# Shaping a minibinder against a polyketide cyclase

The starting design is a 92-residue minibinder that rests against a helical stretch and a neighbouring loop of a polyketide cyclase from Acidimicrobiales. All structures and changes in binding here come from computation, not experiment.

Target (possibly one domain of the protein): MAASFHSDRSWHFDVPPDQLWERVNATSEYPSWWPWLHEFDGTGPITEGSRWSCAVSPPLPYTVRFVIEFRRVFVGRAVESEISGDIAGWARLTIDDRPDGSSARLESALHPTNLLLRGVGSLARPLIEFGHDWILDEGRRQFVTRAFHD

Starting design: QPLSNPEQRARFLRYMERYRDSFEQFADWYENRAGDEDFDDEDYSGLDFDELADSVDFDDPAQLFAFFFAYLRRGGSFEDFVEYVIRRYFPQ

A model of the two together, with the target as the first chain:
């Protein structure tokens, strides 16, 4: 029950929803936006049934490896995914129209798996929670500054 | 061959300096989380300061950060932590 860490974050963007969707789907650019993202094998737009392998390195002496499987894709509007590996759970991205642009809502419920926690159990939980929050905060900041430049 | 006390001290200090920004960001994160209504300190009751202090492996970053987290929970700070570790484990 208390093993999962939850996130529900919403961000405003000064671009229309279809432009935001297009930038989110420019997956070949992800490593150039996010230096902490490694071993990323996503290509092309996000499609139902596709799977990505990812390794992420927050500014901590560990790397988290996982697979994202895209269960539902509502083009221009939403992505629902399941995550497995060092962390497990689900994540959902929703893009909505706004009077002066768009908004993105990223929801997730994730927990470290025994694969990650071997030998350190509850010792790693605060570290992993910090890393998760850092990735979300820094990921958004870098997306805003890097994904909308020509 | 085991490292001498001064060598262990120097290695610890280099590590703390290398990850200084990470430790400080982690401490800031903790302070913000500790103020949240949903924060439950009991979720971390397995991180007992005295047990970690008796067993911490300073060559294991996860243990070092866990020890630091337990120190923060006792009202400590990053600067106090470095001084505390030097005095307790690497006195000179």
């Amino acid at each position: 029950m208390a093993a999962s860490f939850h996130s529900d974050r919403s961000w405003h963007f000064d671009v229309p929803p279809d432009q935001l969707w297009e930038r989110v789907n420019a997956t070949s650019e992800y490593p150039s936006w996010w230096p902490w993202l490694h071993e990323f094998d996503g290509t092309g737009p996000i499609t139902e049934g596709s799977r990505w392998s990812c390794a992420v390195s927050p500014p901590l002496p560990y790397t988290v490896r996982f697979v994202i499987e895209f269960r539902r894709v509502f083009v221009g509007r939403a992505v629902e995914s399941e995550i497995s590996g060092d962390i497990a759970g689900w994540a959902r991205l929703t893009i909505d129209d706004r009077p002066d642009g768009s908004s993105a809502r990223l929801e997730s419920a994730l927990h470290p798996t025994n694969l990650l926690l071997r030998g350190v159990g509850s010792l790693a939980r605060p570290l992993i929670e910090f890393g998760h929050d850092w990735i979300l905060d820094e990921g958004r900041r870098q997306f805003v500054t890097r994904a909308f430049h020509d | 061959q085991p490292l001498s006390n001064p060598e262990q001290r120097a290695r610890f200090l280099r590590y703390m300096e290398r990850y200084r920004d990470s430790f400080e960001q982690f401490a800031d994160w903790y302070e913000n989380r500790a103020g949240d209504e949903d924060f439950d300190d009991e979720d971390y009751s397995g991180l007992d300061f005295d047990e970690l202090a008796d067993s911490v492996d300073f060559d294991d970053p996860a243990q070092l950060f866990a020890f630091f987290f337990a120190y923060l929970r006792r009202g400590g700070s990053f600067e106090d932590f470095v001084e505390y570790v030097i005095r307790r484990y690497f006195p000179q």

On the binder's first helix, F26 and W29 cover a hydrophobic patch around target P126, L127 and F130. W29 also hydrogen-bonds to target D133, and binder R33 forms a salt bridge with target E129. A binder loop brings Y44 and L47 against target P126, while F65, on the third helix, meets target L60, P61 and L127.

## Round 1

Q: What does W29V+L52I do to the starting design?

A: It ranks far worse. Valine has neither the broad ring nor the hydrogen-bond donor of W29, a plausible cost. However, no reliable pose emerges, and L52I in the second helix may share the blame.

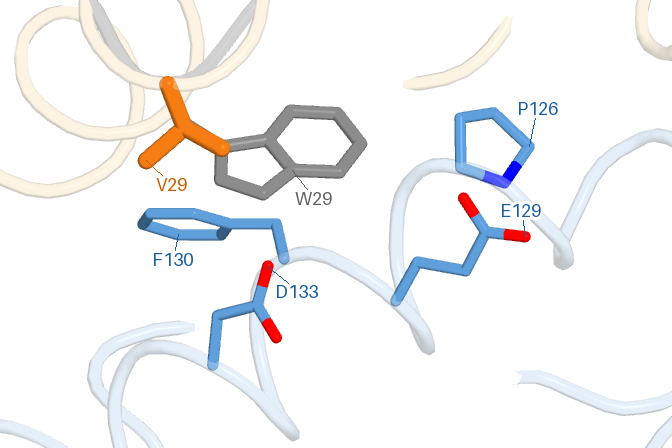
W29V, overlaid on the earlier pose near target P126, E129, F130 and D133, with the old side chain gray, the new one orange and target residues blue. In every panel, a dashed line is a polar contact in that particular model; the text follows the consensus of the predictions, so the two can differ.

## Round 2

Q: How does W29L+F69P fare?

A: Far worse than the start, again without a dependable pose. Two aromatic rings that lay against target P126 are gone, and proline may also distort the binder's third helix.

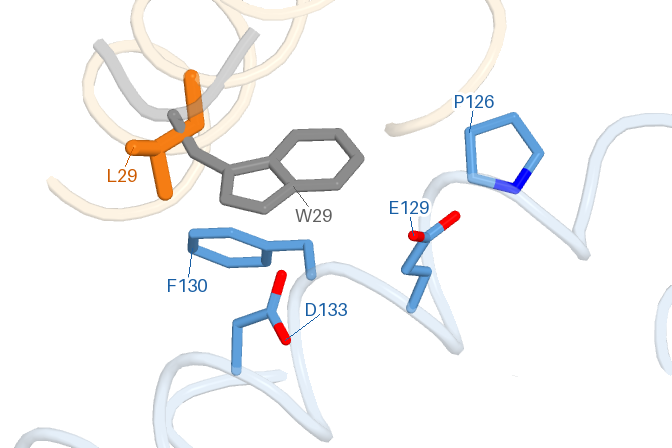
W29L beside target P126, E129, F130 and D133.

## Round 3

Q: What about W29R+G46Y?

A: This pair also ranks far worse. R29 makes a salt bridge with target D133 but gives up the packing against target P126, E129 and F130, and binder R33 loses its own bridge. In the loop, Y46 gains a hydrogen bond to the backbone of target S122. The new polar links seem a poor trade for tryptophan's broad surface.

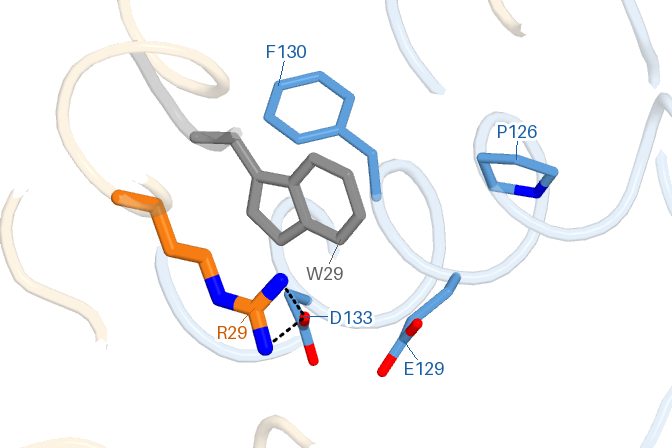
W29R with target P126, E129, F130 and D133.

## Round 4

Q: Where does A62V+Y84A land?

A: It ranks better and becomes the running best. On the third helix, A62 touched only target V120, whereas valine also reaches target P61 and A124. Binder Y19 gains contacts with target P59 and L60. Position 84, on the fourth helix, makes no lasting contact either way, so the fuller hydrophobic fit at 62 is the likelier cause, though both replacements carry forward together.

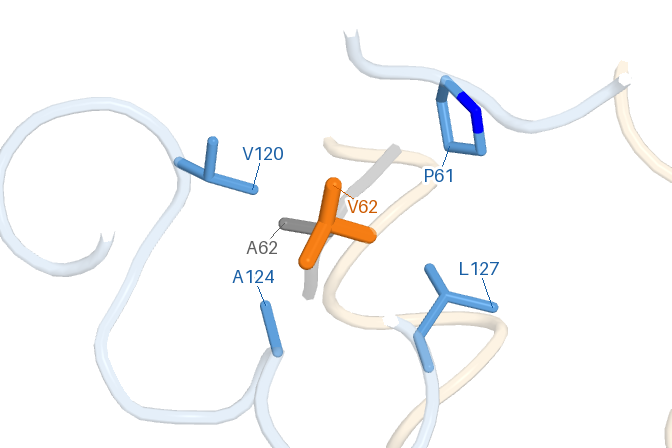
A62V among target P61, V120, A124 and L127.

## Round 5

Q: What follows from F26I+V62R?

A: The design ranks worse than the running best. I26 keeps target F130 but no longer reaches target P126 or L127. R62 hydrogen-bonds to the backbone of target G119 while losing target A124. Both replacements thin the hydrophobic packing, which probably outweighs the added bond.

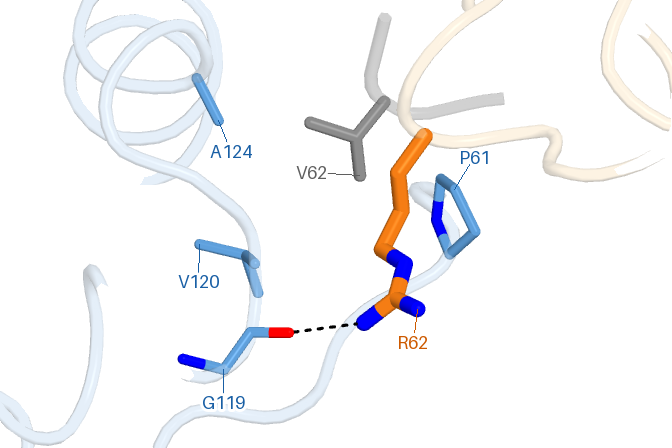
V62R near target P61, G119, V120 and A124.

## Round 6

Q: How does D38G+F65Y compare?

A: It comes out worse. Y65 meets the same target residues as phenylalanine, but binder Y19 loses its hold on the target loop. A hydroxyl may sit awkwardly in this nonpolar spot. D38 only grazed target H6, though glycine there could loosen the binder's loop.

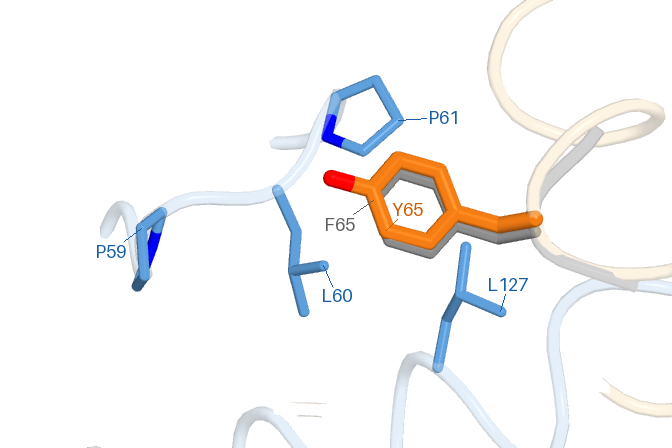
F65Y beside target P59, L60, P61 and L127.

## Round 7

Q: What happens with A66V+F69L?

A: The pair ranks better, and both third-helix replacements join the running best. V66 keeps target L123 and adds target A124, while L69 covers target P126 as phenylalanine did. Binder W29 regains target P126, although Q25 and Y44 lose their hydrogen bonds to target W134 and E129, respectively. Enlarging one hydrophobic side chain while trimming another may seat the helix more snugly.

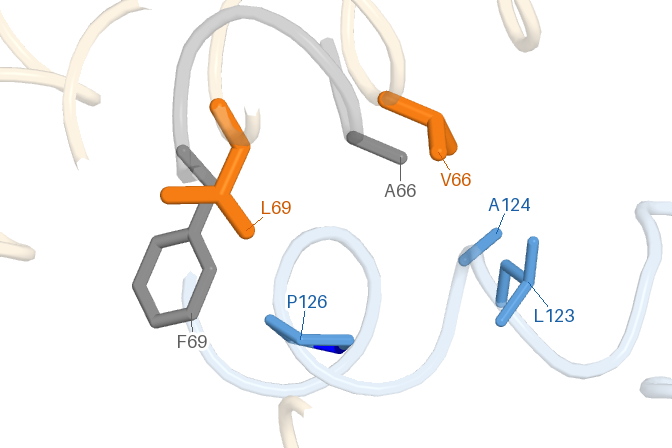
A66V+F69L with target L123, A124 and P126.

## Round 8

Q: What is the effect of G46E+L52Q?

A: The ranking is far worse. Both positions only brush target L123, before and after, and binder R33 merely loses some packing against target E129. The contacts do not explain so large a drop.

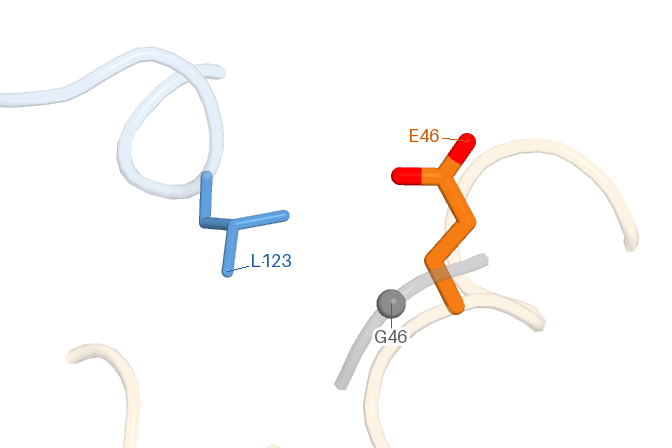
G46E near target L123.

## Round 9

Q: How does Y44F+L47S, in the binder's loop, turn out?

A: Far worse than the running best. L47 lay against target L123, and the small, polar serine makes no lasting contact. The ring at 44 shifts from target P126 to L123. Losing the leucine plausibly removes a hydrophobic anchor for the loop.

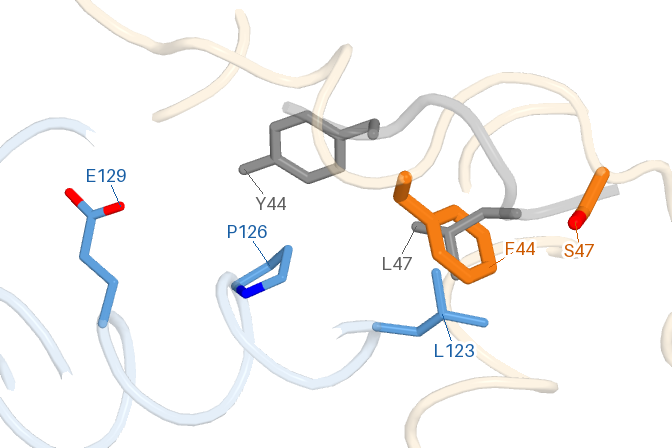
Y44F+L47S beside target L123, P126 and E129.

## Round 10

Q: What does L52I+F65L bring?

A: It ranks far worse, even though I52 makes fuller contact with target L123. L65 retains target L60, P61 and L127, but binder Y19 leaves the target loop, as it did alongside F65Y. Phenylalanine at 65 may help position Y19, although neither round isolates that effect.

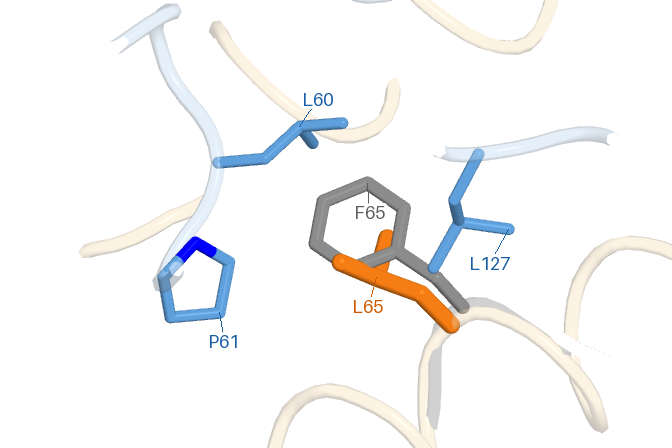
F65L with target L60, P61 and L127.

## Round 11

Q: Where does Y44W+L69E rank?

A: Worse than the running best. W44 moves from target P126 to L123. E69 stays against target P126, but puts a charge beside a nonpolar ring that cannot pair with it, which is probably unfavorable.

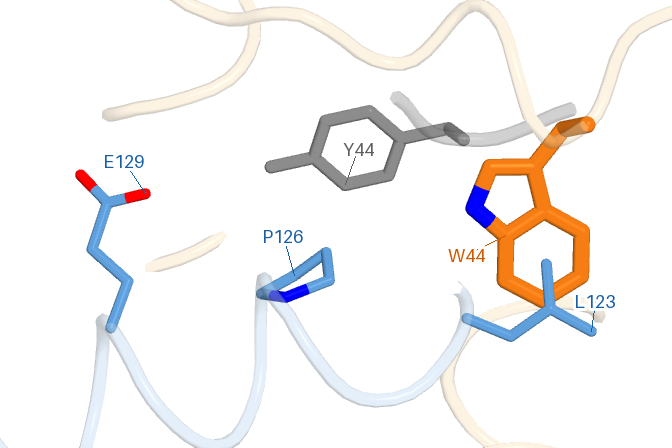
Y44W near target L123, P126 and E129.

## Round 12

Q: And Y44F+V66T?

A: This design ranks far worse. F44 remains on target P126, while T66 keeps target A124 and loses target L123. Threonine resembles valine in shape but swaps a methyl for a hydroxyl, likely a poor match for this greasy surface. Y44F may contribute too.

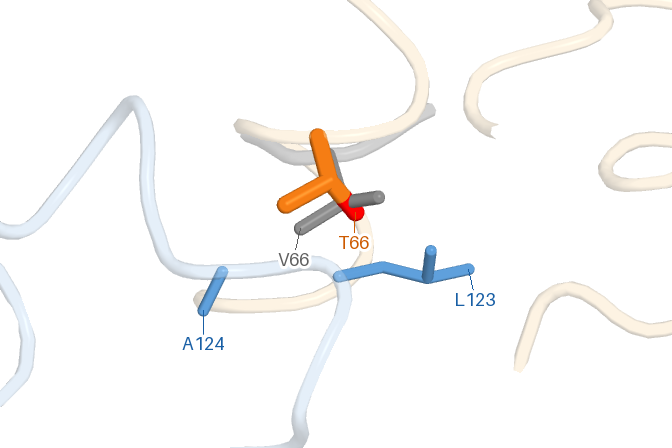
V66T beside target L123 and A124.

## Round 13

Q: What comes of R33I+L69A?

A: A worse ranking. Isoleucine cannot make arginine's salt bridge to target E129, and alanine falls short of target P126. Both positions drop out of the interface, so either loss could be responsible.

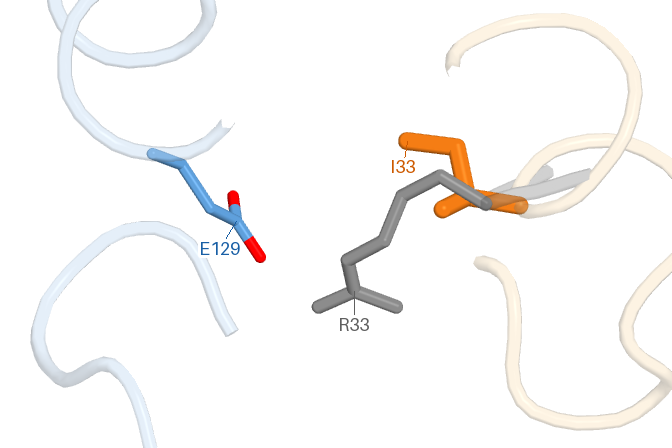
R33I with target E129.

## Round 14

Q: How does the design respond to F26M+Y44R?

A: It ranks worse. M26 holds target L127 and F130 but loses target P126, as does binder W29. R44 still touches that proline, while binder L47 slips off target L123. A flexible methionine may fill the central patch less well than a flat ring.

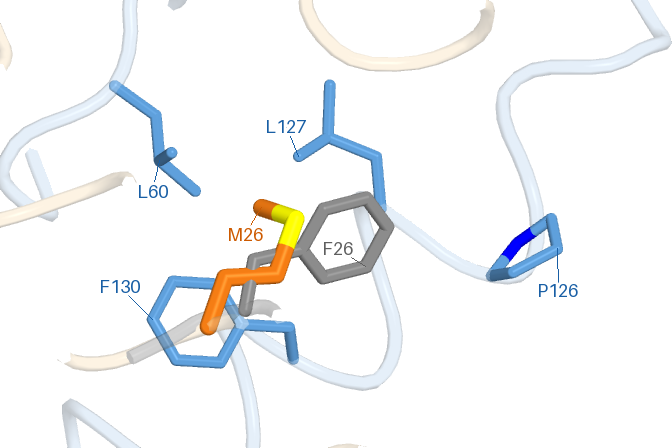
F26M among target L60, P126, L127 and F130.

## Round 15

Q: What about F26V+Y44I, at the same positions?

A: This too is worse. I44 preserves the contact with target P126, but V26 reaches only target F130. Isoleucine, methionine and valine at 26 all cover less than phenylalanine, suggesting that the ring's span matters.

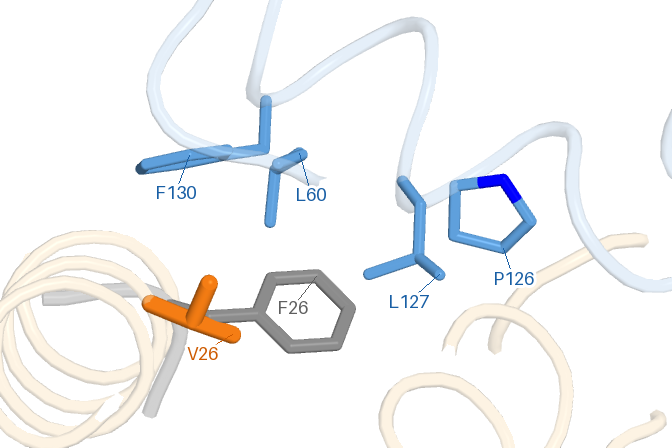
F26V among target L60, P126, L127 and F130.

## Round 16

Q: How does Q25N+Y44E do?

A: It ranks far worse. On the first helix, Q25 lay against target F130, which the shorter asparagine scarcely reaches. E44 leaves target P126 and only skims target S122. Reduced reach and a charge near a nonpolar surface could both hurt.

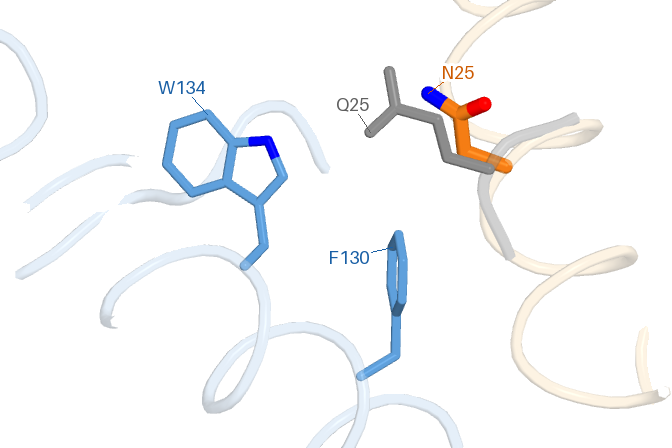
Q25N beside target F130 and W134.

## Round 17

Q: What does S45W+P61A change?

A: The result ranks worse. In the binder's loop, W45 gains a contact with target P126 that serine lacked. Binder A61 touches target P61, just as the binder's proline did. These contacts offer no clear explanation, though proline may help shape the third helix.

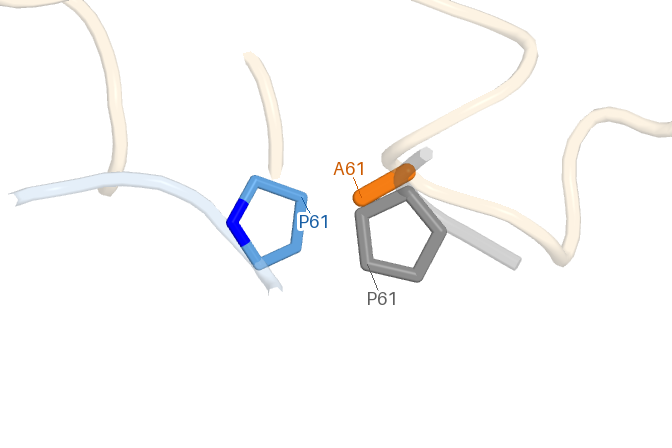
Binder replacement P61A next to target P61.

## What this target wants

The overall best is the round 7 design, carrying A62V+A66V+F69L+Y84A. It ranks far better than the start, and its interface is predicted with confidence.

Final design: QPLSNPEQRARFLRYMERYRDSFEQFADWYENRAGDEDFDDEDYSGLDFDELADSVDFDDPVQLFVFFLAYLRRGGSFEDFVEAVIRRYFPQ

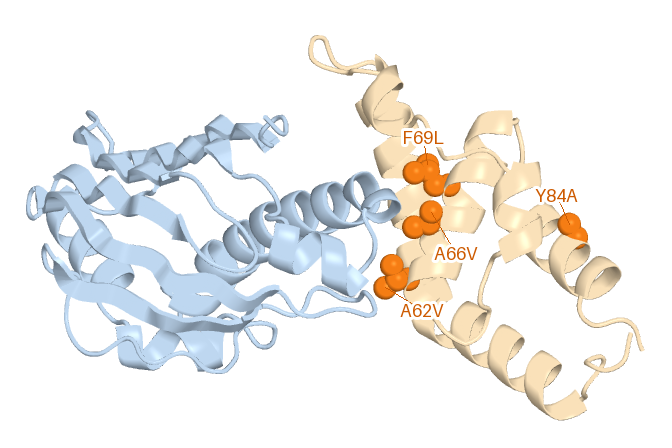
The final complex, with the target pale blue, the binder pale orange and side chains that differ from the start as orange spheres.

The predictions favor close hydrophobic cover from the target's P59–P61 loop across its V120–F130 surface. Because replacements come in pairs, the preferences at single positions are inferences.

On the binder's first helix, they favor aromatic F26 and W29 over target P126 and F130, with Q25 long enough to reach the latter and Y19 against the target loop. Polar links flank this core: S22 to the backbone of target P59, W29 to target D133, and R33 to target E129. On the third helix, they favor valines at 62 and 66, phenylalanine at 65 and leucine at 69. In the binder's loop, they favor keeping Y44 on target P126 and L47 on target L123.

The predictions disfavor shrinking the central aromatics, putting polar or charged groups against the nonpolar patch, and trading established packing for a new hydrogen bond or salt bridge.